# Antibody replacements against a four-helix bundle protein from Clostridium

The target, a Clostridium four-helix bundle protein: MNTYENISYKNFRKKYAYQRAMEVIKAMVDLIGTIDSFEKSKFFNKSIKIAVELAQGEGNILTVNGKDYHYRRALMYTIQLKKAIEDKLDIGELKESDVTRIILENLQEVIILTRSYRKALREKNIIEEIGEK

The starting antibody Fv, numbered sequentially along each chain: VH: DVQLQESGPSLVKPSQTLSLTCSVTGDSVSNFFWSWIRKFPGNRLEYMGYVFEKYGTDYNPSLKSRISITRDTSKNQYYLDLNSVTTEDTATYYCANLFLTYWGQGTLVTVSA VL: DIVLTQSPATLSVTPGNSVSLSCRASQSIGYALHWYQQKSHESPRLLIKYASRRMSGIPSRFRGRGRGTRFRLSINSVETEDFGMYFCQQNLEDLSTFGGGTKLEIK

Here is the predicted structure of the unmutated complex.
């Protein structure tokens, strides 16, 4: 029971940002069906990259710096995709809809969770370096 | 559903430490980020900070030298410690999750001699 | 720091009439603006997330609009249960900030 709870707990904890990245991918399928350009692949590919980097940051063998590398990249892709969508909404190339709102909500929550995760990793690294004595 | 409940003293003397407990049911305290918010007598709300895991905290800069938010996974609780309180710390204190979708009932803490 | 300015500070309305509450951000926050209701002796309740998404169980007379720096909460045909404080909150930054609130009271 403890082993199952530990596995479930770790998977659940690691899934919060990943779940939001998966919601972006699902909604992106609906969004790109309304876009007729090369940008369909850019938006979709960026949404996949976010999920991949979050998943790779959860690797059990990574150091704190290795985990942070992947979370930094996930954050970078998330900010870029969010801005690209917002820019197109601003100039009218995308219309506001429930789909674009779902995407932007989940992207914002990926940003919040990933930034906070990176802060926790850096604080852990600093504290463990001091406490090595 | 997630439920949160604050507990602790209703009266604290100036210069002492204000210590509150939030009991969480319906989710594990180790699964997410957990916050403290307070409402002053003028209806002004202030986000105080959050805790995530052992090392993942972020605090309001105005409180950073006095605040500590910690957790106990075995009791499924998290805590607020606010040091060196003054009467200006009199407020209703709320626990909540990071996204502020679940709130406790609130507890009024008065700082008075 | 992102400052949220709510207006008016107090809004008196006769039940049945409609109102609009304003929240202005000091810089663009996209859609990262949320509305809370707080009645006397209760904790805040999230009404609308991300400018326009009503939470489950919130009556359709509540509507949120806005993007960037200007946001509004509309309440069509105010009911007696709607009186209380309304706060806006931003979560663009790691540490949220709140507006000063609008008190909705009976005229």
């Amino acid at each position: 029971m403890n082993t199952y709870e530990n596995i479930s707990y770790k998977n659940f904890r690691k899934k919060y940002a990943y779940q939001r990245a998966m919601e972006v991918i699902k909604a992106m399928v609906d969004l790109i069906g309304t876009i007729d350009s090369f940008e369909k692949s850019k938006f979709f590919n960026k949404s996949i990259k976010i999920a991949v980097e979050l998943a790779q940051g959860e690797g059990n063998i990574l150091t704190v710096n290795g985990k942070d590398y992947h979370y930094r990249r996930a954050l970078m892709y998330t900010i870029q995709l969010k801005k690209a969508i917002e820019d197109k909404l601003d100039i009218g190339e995308l219309k506001e809809s429930d789909v674009t709102r779902i995407i932007l909500e989940n992207l914002q929550e990926v940003i919040i969770l990933t930034r906070s995760y990176r802060k926790a990793l850096r604080e852990k690294n600093i504290i463990e370096e001091i406490g090595e004595k | 559903d997630v439920q949160l409940q604050e507990s602790g003293p209703s009266l604290v003397k100036p210069s002492q430490t204000l210590s509150l407990t939030c009991s969480v049911t319906g989710d594990s305290v180790s699964n997410f980020f957990w916050s403290w918010i307070r409402k002053f007598p003028g209806n002004r709300l202030e986000y105080m900070g959050y805790v995530f895991e052992k090392y993942g905290t972020d605090y309001n800069p105005s409180l950073k030298s006095r605040i500590s938010i910690t957790r106990d996974t075995s009791k499924n609780q998290y805590y607020l410690d606010l040091n060196s309180v003054t009467t200006e710390d009199t407020a209703t204190y709320y626990c909540a999750n990071l996204f502020l979708t679940y709130w406790g009932q609130g507890t009024l803490v008065t700082v008075s001699a | 720091d992102i400052v949220l300015t709510q207006s008016p500070a107090t809004l008196s309305v006769t039940p049945g009439n409609s109102v609009s509450l304003s929240c202005r951000a000091s810089q663009s926050i996209g859609y990262a603006l949320h509305w809370y209701q707080q009645k006397s002796h209760e904790s805040p309740r999230l009404l609308i997330k991300y400018a326009s998404r009503r939470m489950s169980g919130i009556p359709s007379r509540f509507r949120g609009r806005g993007r960037g720096t200007r946001f509004r909460l509309s309440i069509n045909s105010v009911e007696t249960e709607d009186f209380g404080m309304y706060f806006c909150q931003q979560n663009l930054e790691d540490l949220s900030t709140f507006g000063g609130g609008t008190k909705l009271e009976i005229k």

All structures and binding effects here are computed predictions, not experimental measurements.

## Step 1: VL Asn91Gly

VL Asn91, in CDR-L3, packs against target Ile112 and hydrogen-bonds through its backbone to target Gln108. How would glycine change the interaction?

It likely wouldn't change the predicted binding, and the starting design stays. Gly91 only grazes those residues, which suggests that the asparagine's contacts contribute little.

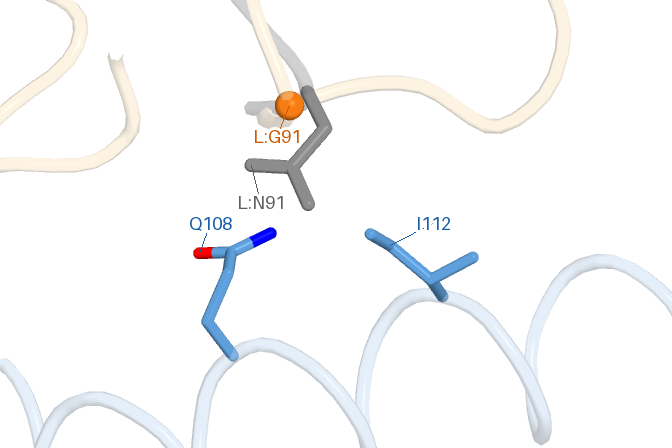
VL Asn91Gly beside target Gln108 and Ile112, with the old side chain in gray, the new one in orange and target residues in blue. Dashes in these pictures mark polar contacts in a single prediction; the discussion ignores those that don't recur across predictions.

## Step 2: VL Gly30Asp

VL Gly30, in CDR-L1, just brushes target Glu86. What does aspartate do to affinity?

It lowers predicted affinity sharply and is dropped. The variant has no reliable modelled pose. A plausible cause is the added carboxylate, which could crowd Glu86 and repel its negative charge.

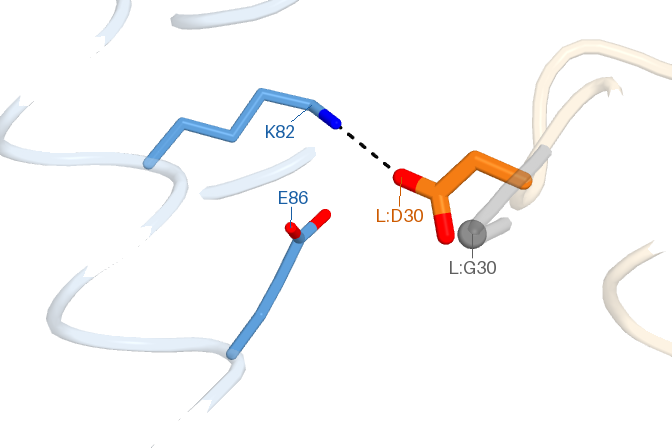
VL Gly30Asp with target Lys82 and Glu86.

## Step 3: VH Asp58Gly

VH Asp58, in CDR-H2, rests against target Lys119 and forms a salt bridge with it. Does glycine strengthen or weaken the complex?

It greatly weakens the predicted complex, so Asp58 stays. The antibody can no longer be placed with confidence. Glycine offers neither charge nor side-chain packing, so Lys119 probably loses an important partner.

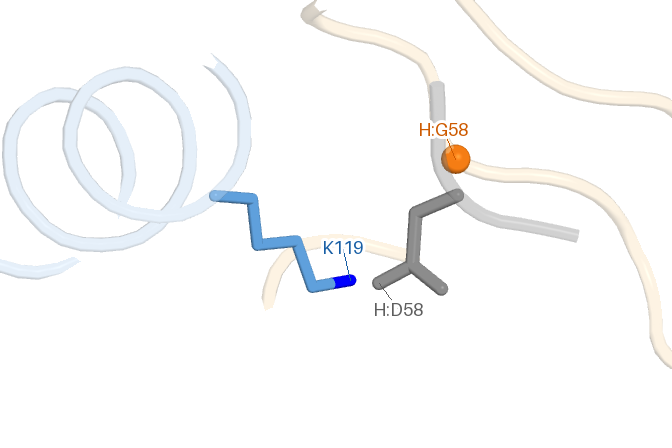
VH Asp58Gly with target Lys119.

## Step 4: VL Tyr50Arg

VL Tyr50, in CDR-L2, lies against target Glu105, Gln108 and Glu109, with a hydrogen bond to Glu109. How would arginine change the interaction?

It would weaken it severely, by prediction, and it is set aside. No dependable pose emerges. Although the glutamates might seem to invite a positive charge, arginine may fit poorly here or be repelled by nearby target Arg101.

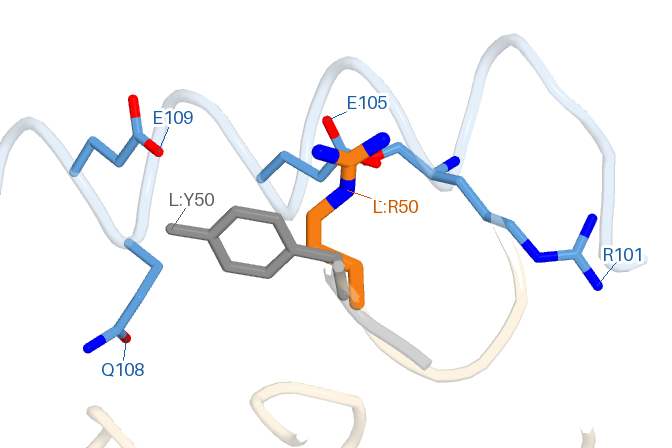
VL Tyr50Arg laid onto the earlier design's pose, with target Arg101, Glu105, Gln108 and Glu109.

## Step 5: VH Phe99Ser/VL Tyr50Phe

VH Phe99, in CDR-H3, sits against target Glu109, Ile112 and Leu113, while VL Tyr50 contacts target Glu105, Gln108 and Glu109. What do serine and phenylalanine, respectively, do to affinity?

Together they lower computed affinity steeply, and neither is kept. The pose becomes uncertain. Serine gives up a ring suited to the hydrophobic Ile112 and Leu113, and phenylalanine lacks the hydroxyl for bonding to Glu109. Either loss could matter, and this step cannot separate them.

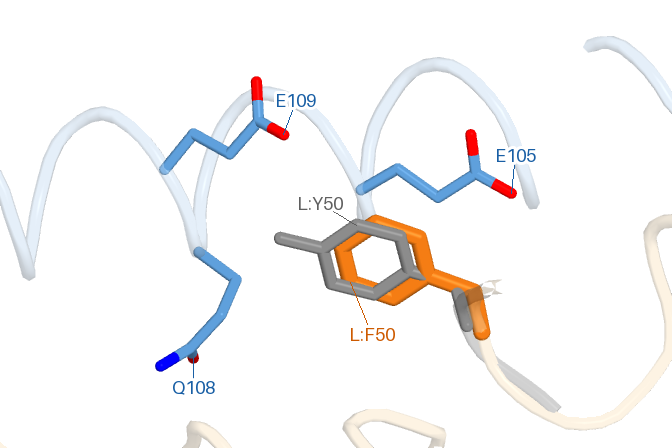
The VL Tyr50Phe replacement with target Glu105, Gln108 and Glu109.

## Step 6: VH Phe32Gly

VH Phe32, in CDR-H1, packs against target Tyr16 and Leu113. Does glycine strengthen or weaken the complex?

It strengthens the predicted complex, giving the best design so far. Gly32 hardly reaches Tyr16, but VH Phe33 now packs there, and VH Glu53 gains a salt bridge to target Lys15. VH Asn31 loses contact with target Phe12, as does VH Phe52 with target Arg13. Removing the ring may let the loop settle more comfortably, with its neighbor covering Tyr16.

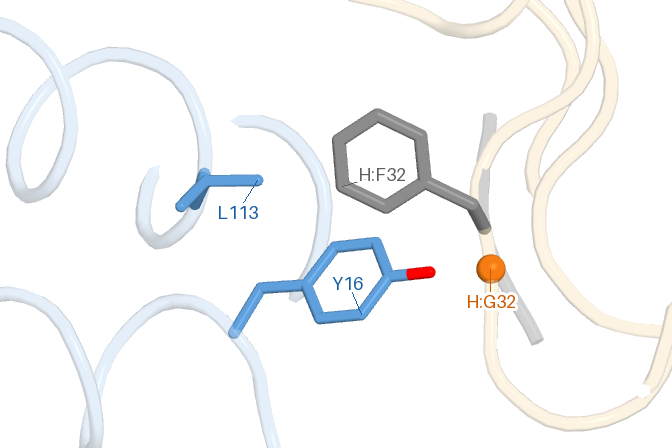
VH Phe32Gly with target Tyr16 and Leu113.

## Step 7: VL Asn91Gly

In the design carrying VH Gly32, VL Asn91 still packs against target Ile112 and makes its backbone bond to target Gln108. How would glycine change the interaction now?

It likely wouldn't alter predicted binding, and Asn91 is retained. Gly91 again makes only glancing contact with both residues, so the side chain appears dispensable in either background.

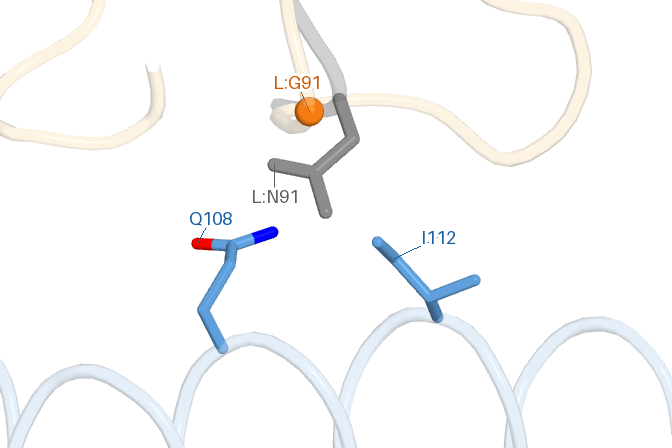
VL Asn91Gly with target Gln108 and Ile112.

## Step 8: VH Asn31Glu/Tyr55Val

VH Asn31, in CDR-H1, skims target Tyr16, and VH Tyr55, in CDR-H2, lies against target Glu123, Lys124 and Ile127. What does this pair of replacements do to affinity?

It leaves predicted affinity about the same and is not carried forward. Glu31 forms a salt bridge with target Lys14, while the shorter Val55 makes no lasting target contact. VH Phe52 also takes over from VH Phe33 in packing against target Ser116. The new charge pair may offset the lost packing, or both may matter little.

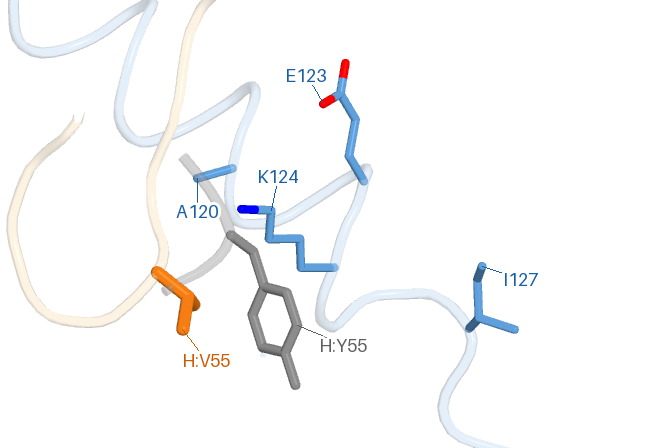
The VH Tyr55Val replacement with target Ala120, Glu123, Lys124 and Ile127.

## Step 9: VL Leu92Asn

VL Leu92, in CDR-L3, hydrogen-bonds through its backbone to target Gln108. Does asparagine strengthen or weaken the complex?

It weakens the modelled complex, so Leu92 stays. Asn92 makes the same backbone bond, leaving the decline unexplained by the contacts. Leucine may help support the loop's shape.

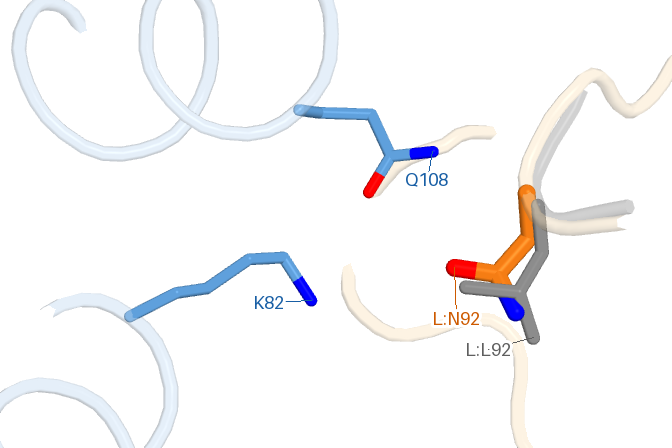
VL Leu92Asn with target Lys82 and Gln108.

## Step 10: VH Val29Ile/VL Asp94Asn

VH Val29, in CDR-H1, has no persistent target contact, and VL Asp94, in CDR-L3, only brushes target Arg115. How would isoleucine and asparagine, respectively, change the interaction?

They would strengthen it, by prediction, and both join the best design so far. Ile29 also makes no lasting contact. Asn94 packs against target Ile112 and Arg115 and hydrogen-bonds to the backbone of Ile112, while VL Leu92 gains a backbone bond to Arg115.

An amide can donate a hydrogen bond to a backbone carbonyl, which a charged aspartate cannot. That makes Asn94 a plausible contributor, but neither replacement is tested alone.

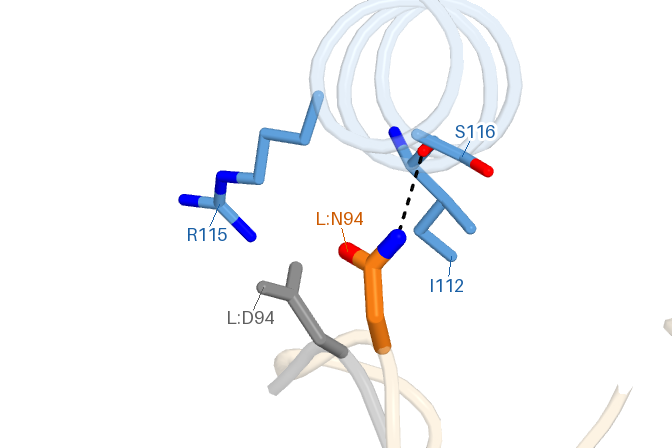
The VL Asp94Asn replacement with target Ile112, Arg115 and Ser116.

## Step 11: VL Tyr50Thr

VL Tyr50 still lies against target Glu105, Gln108 and Glu109 and hydrogen-bonds to Glu109. What does threonine do to affinity?

It raises predicted affinity and becomes part of the best design so far. Thr50 packs against target Arg101 and Glu105, bonding to Arg101 through its backbone and to Glu105 through its side chain. VL Tyr31 gains packing with target Glu86 and Leu89, and VH Phe52 with target Ser116, although VH Glu53 loses its salt bridge to target Lys15.

A compact, neutral side chain with a hydroxyl may let the light chain sit closer. Arginine's length and charge would work against such a fit.

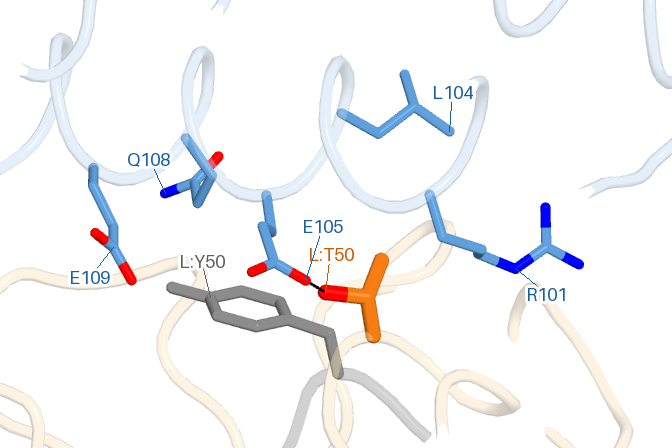
VL Tyr50Thr with target Arg101, Leu104, Glu105, Gln108 and Glu109.

## Step 12: VL Tyr31Val

VL Tyr31, in CDR-L1, nestles against target Glu86, Leu89, Arg101 and Leu104. Does valine strengthen or weaken the complex?

It weakens the predicted complex drastically, so Tyr31 stays. No trustworthy pose is found. Valine is probably too short to span the leucines and the neighboring side chains as the ring does.

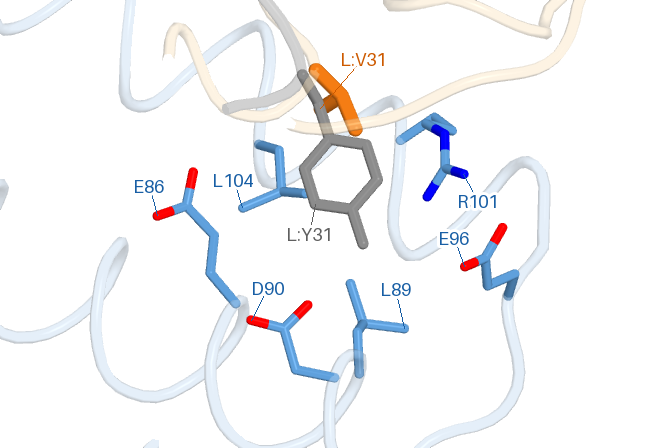
VL Tyr31Val laid onto the earlier design's pose, with target Glu86, Leu89, Asp90, Glu96, Arg101 and Leu104.

## Step 13: VH Glu53Trp

VH Glu53, in CDR-H2, now only grazes target Ala120. How would tryptophan change the interaction?

It would weaken predicted binding and is not adopted. Trp53 packs against target Glu5, Asn6 and Ala120. VH Tyr55 gains contact with target Ala120, VH Phe99 reaches target Arg20, and the VH Gly56 backbone bonds to target Glu123.

However, VH Phe33 stops packing against target Tyr16, and VH Tyr50 and Phe52 stop packing against target Ser116. The bulky ring seems to shift the heavy chain, trading central contacts for less useful ones.

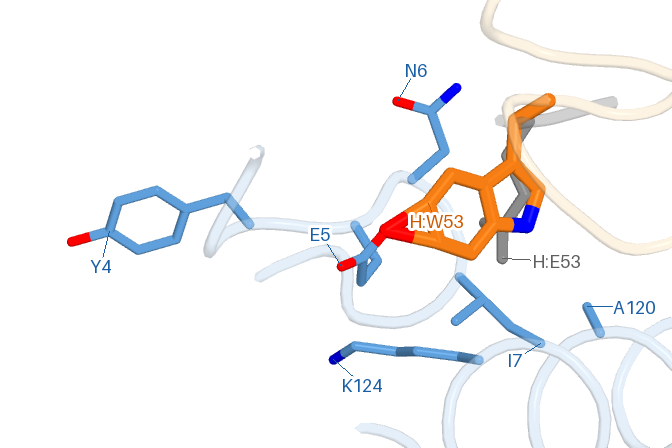
VH Glu53Trp with target Tyr4, Glu5, Asn6, Ile7, Ala120 and Lys124.

## Step 14: VH Asp58Tyr

VH Asp58 still rests against target Lys119, though without its earlier salt bridge. What does tyrosine do to affinity?

It lowers predicted affinity greatly, and Asp58 remains. The model cannot settle on a convincing pose. Since both glycine and tyrosine fare badly, this spot probably favors a short, acidic side chain beside the lysine.

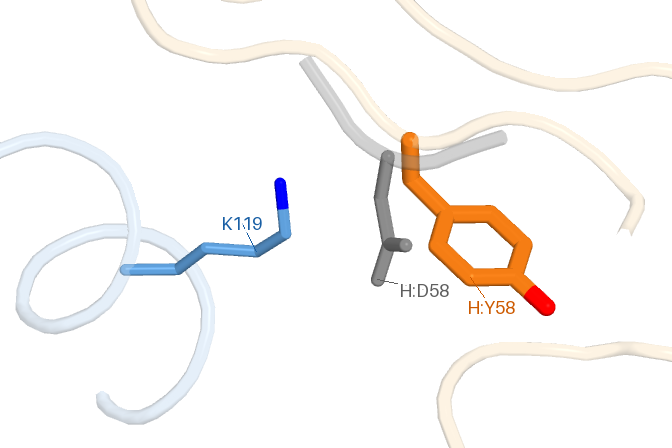
VH Asp58Tyr with target Lys119.

## The final design

The best design overall comes from step 11 and carries VH Val29Ile/Phe32Gly and VL Tyr50Thr/Asp94Asn. It is predicted to bind far better than the starting antibody, with a confidently modelled interface.

Its sequence: VH: DVQLQESGPSLVKPSQTLSLTCSVTGDSISNGFWSWIRKFPGNRLEYMGYVFEKYGTDYNPSLKSRISITRDTSKNQYYLDLNSVTTEDTATYYCANLFLTYWGQGTLVTVSA VL: DIVLTQSPATLSVTPGNSVSLSCRASQSIGYALHWYQQKSHESPRLLIKTASRRMSGIPSRFRGRGRGTRFRLSINSVETEDFGMYFCQQNLENLSTFGGGTKLEIK

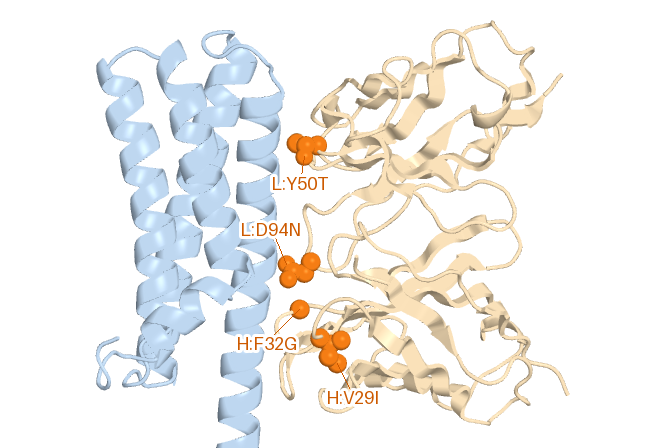
The whole final complex, with the target in pale blue, the antibody in pale orange and side chains that differ from the start as orange spheres.

## What this target wants from a binder

The predictions favor aromatic side chains over the target's hydrophobic helical surfaces. VL Tyr31 covers target Leu89 and Leu104, and VH Phe99 covers Ile112 and Leu113, although Phe99 is only tested in a pair. VH Phe33, Tyr50 and Phe52, never replaced, surround target Ser116. Beside them, glycine is preferred to phenylalanine at VH 32.

At polar sites, the predictions favor compact partners: VH Asp58 beside target Lys119, VL Thr50 beside Arg101 and Glu105, and probably VL Asn94 at the backbone of Ile112. Untested salt bridges also link VL Lys49 and Arg53 to target Glu105, and VL Arg67 to target Asp90. Leucine is preferred to asparagine at VL 92, whereas VL 91 tolerates glycine.

The predictions argue against an acid at VL 30 near target Glu86, arginine at VL 50, tryptophan at VH 53, shrinking VL Tyr31 or giving up VH Asp58. Added contacts appear to help only when the rest of the interface still fits.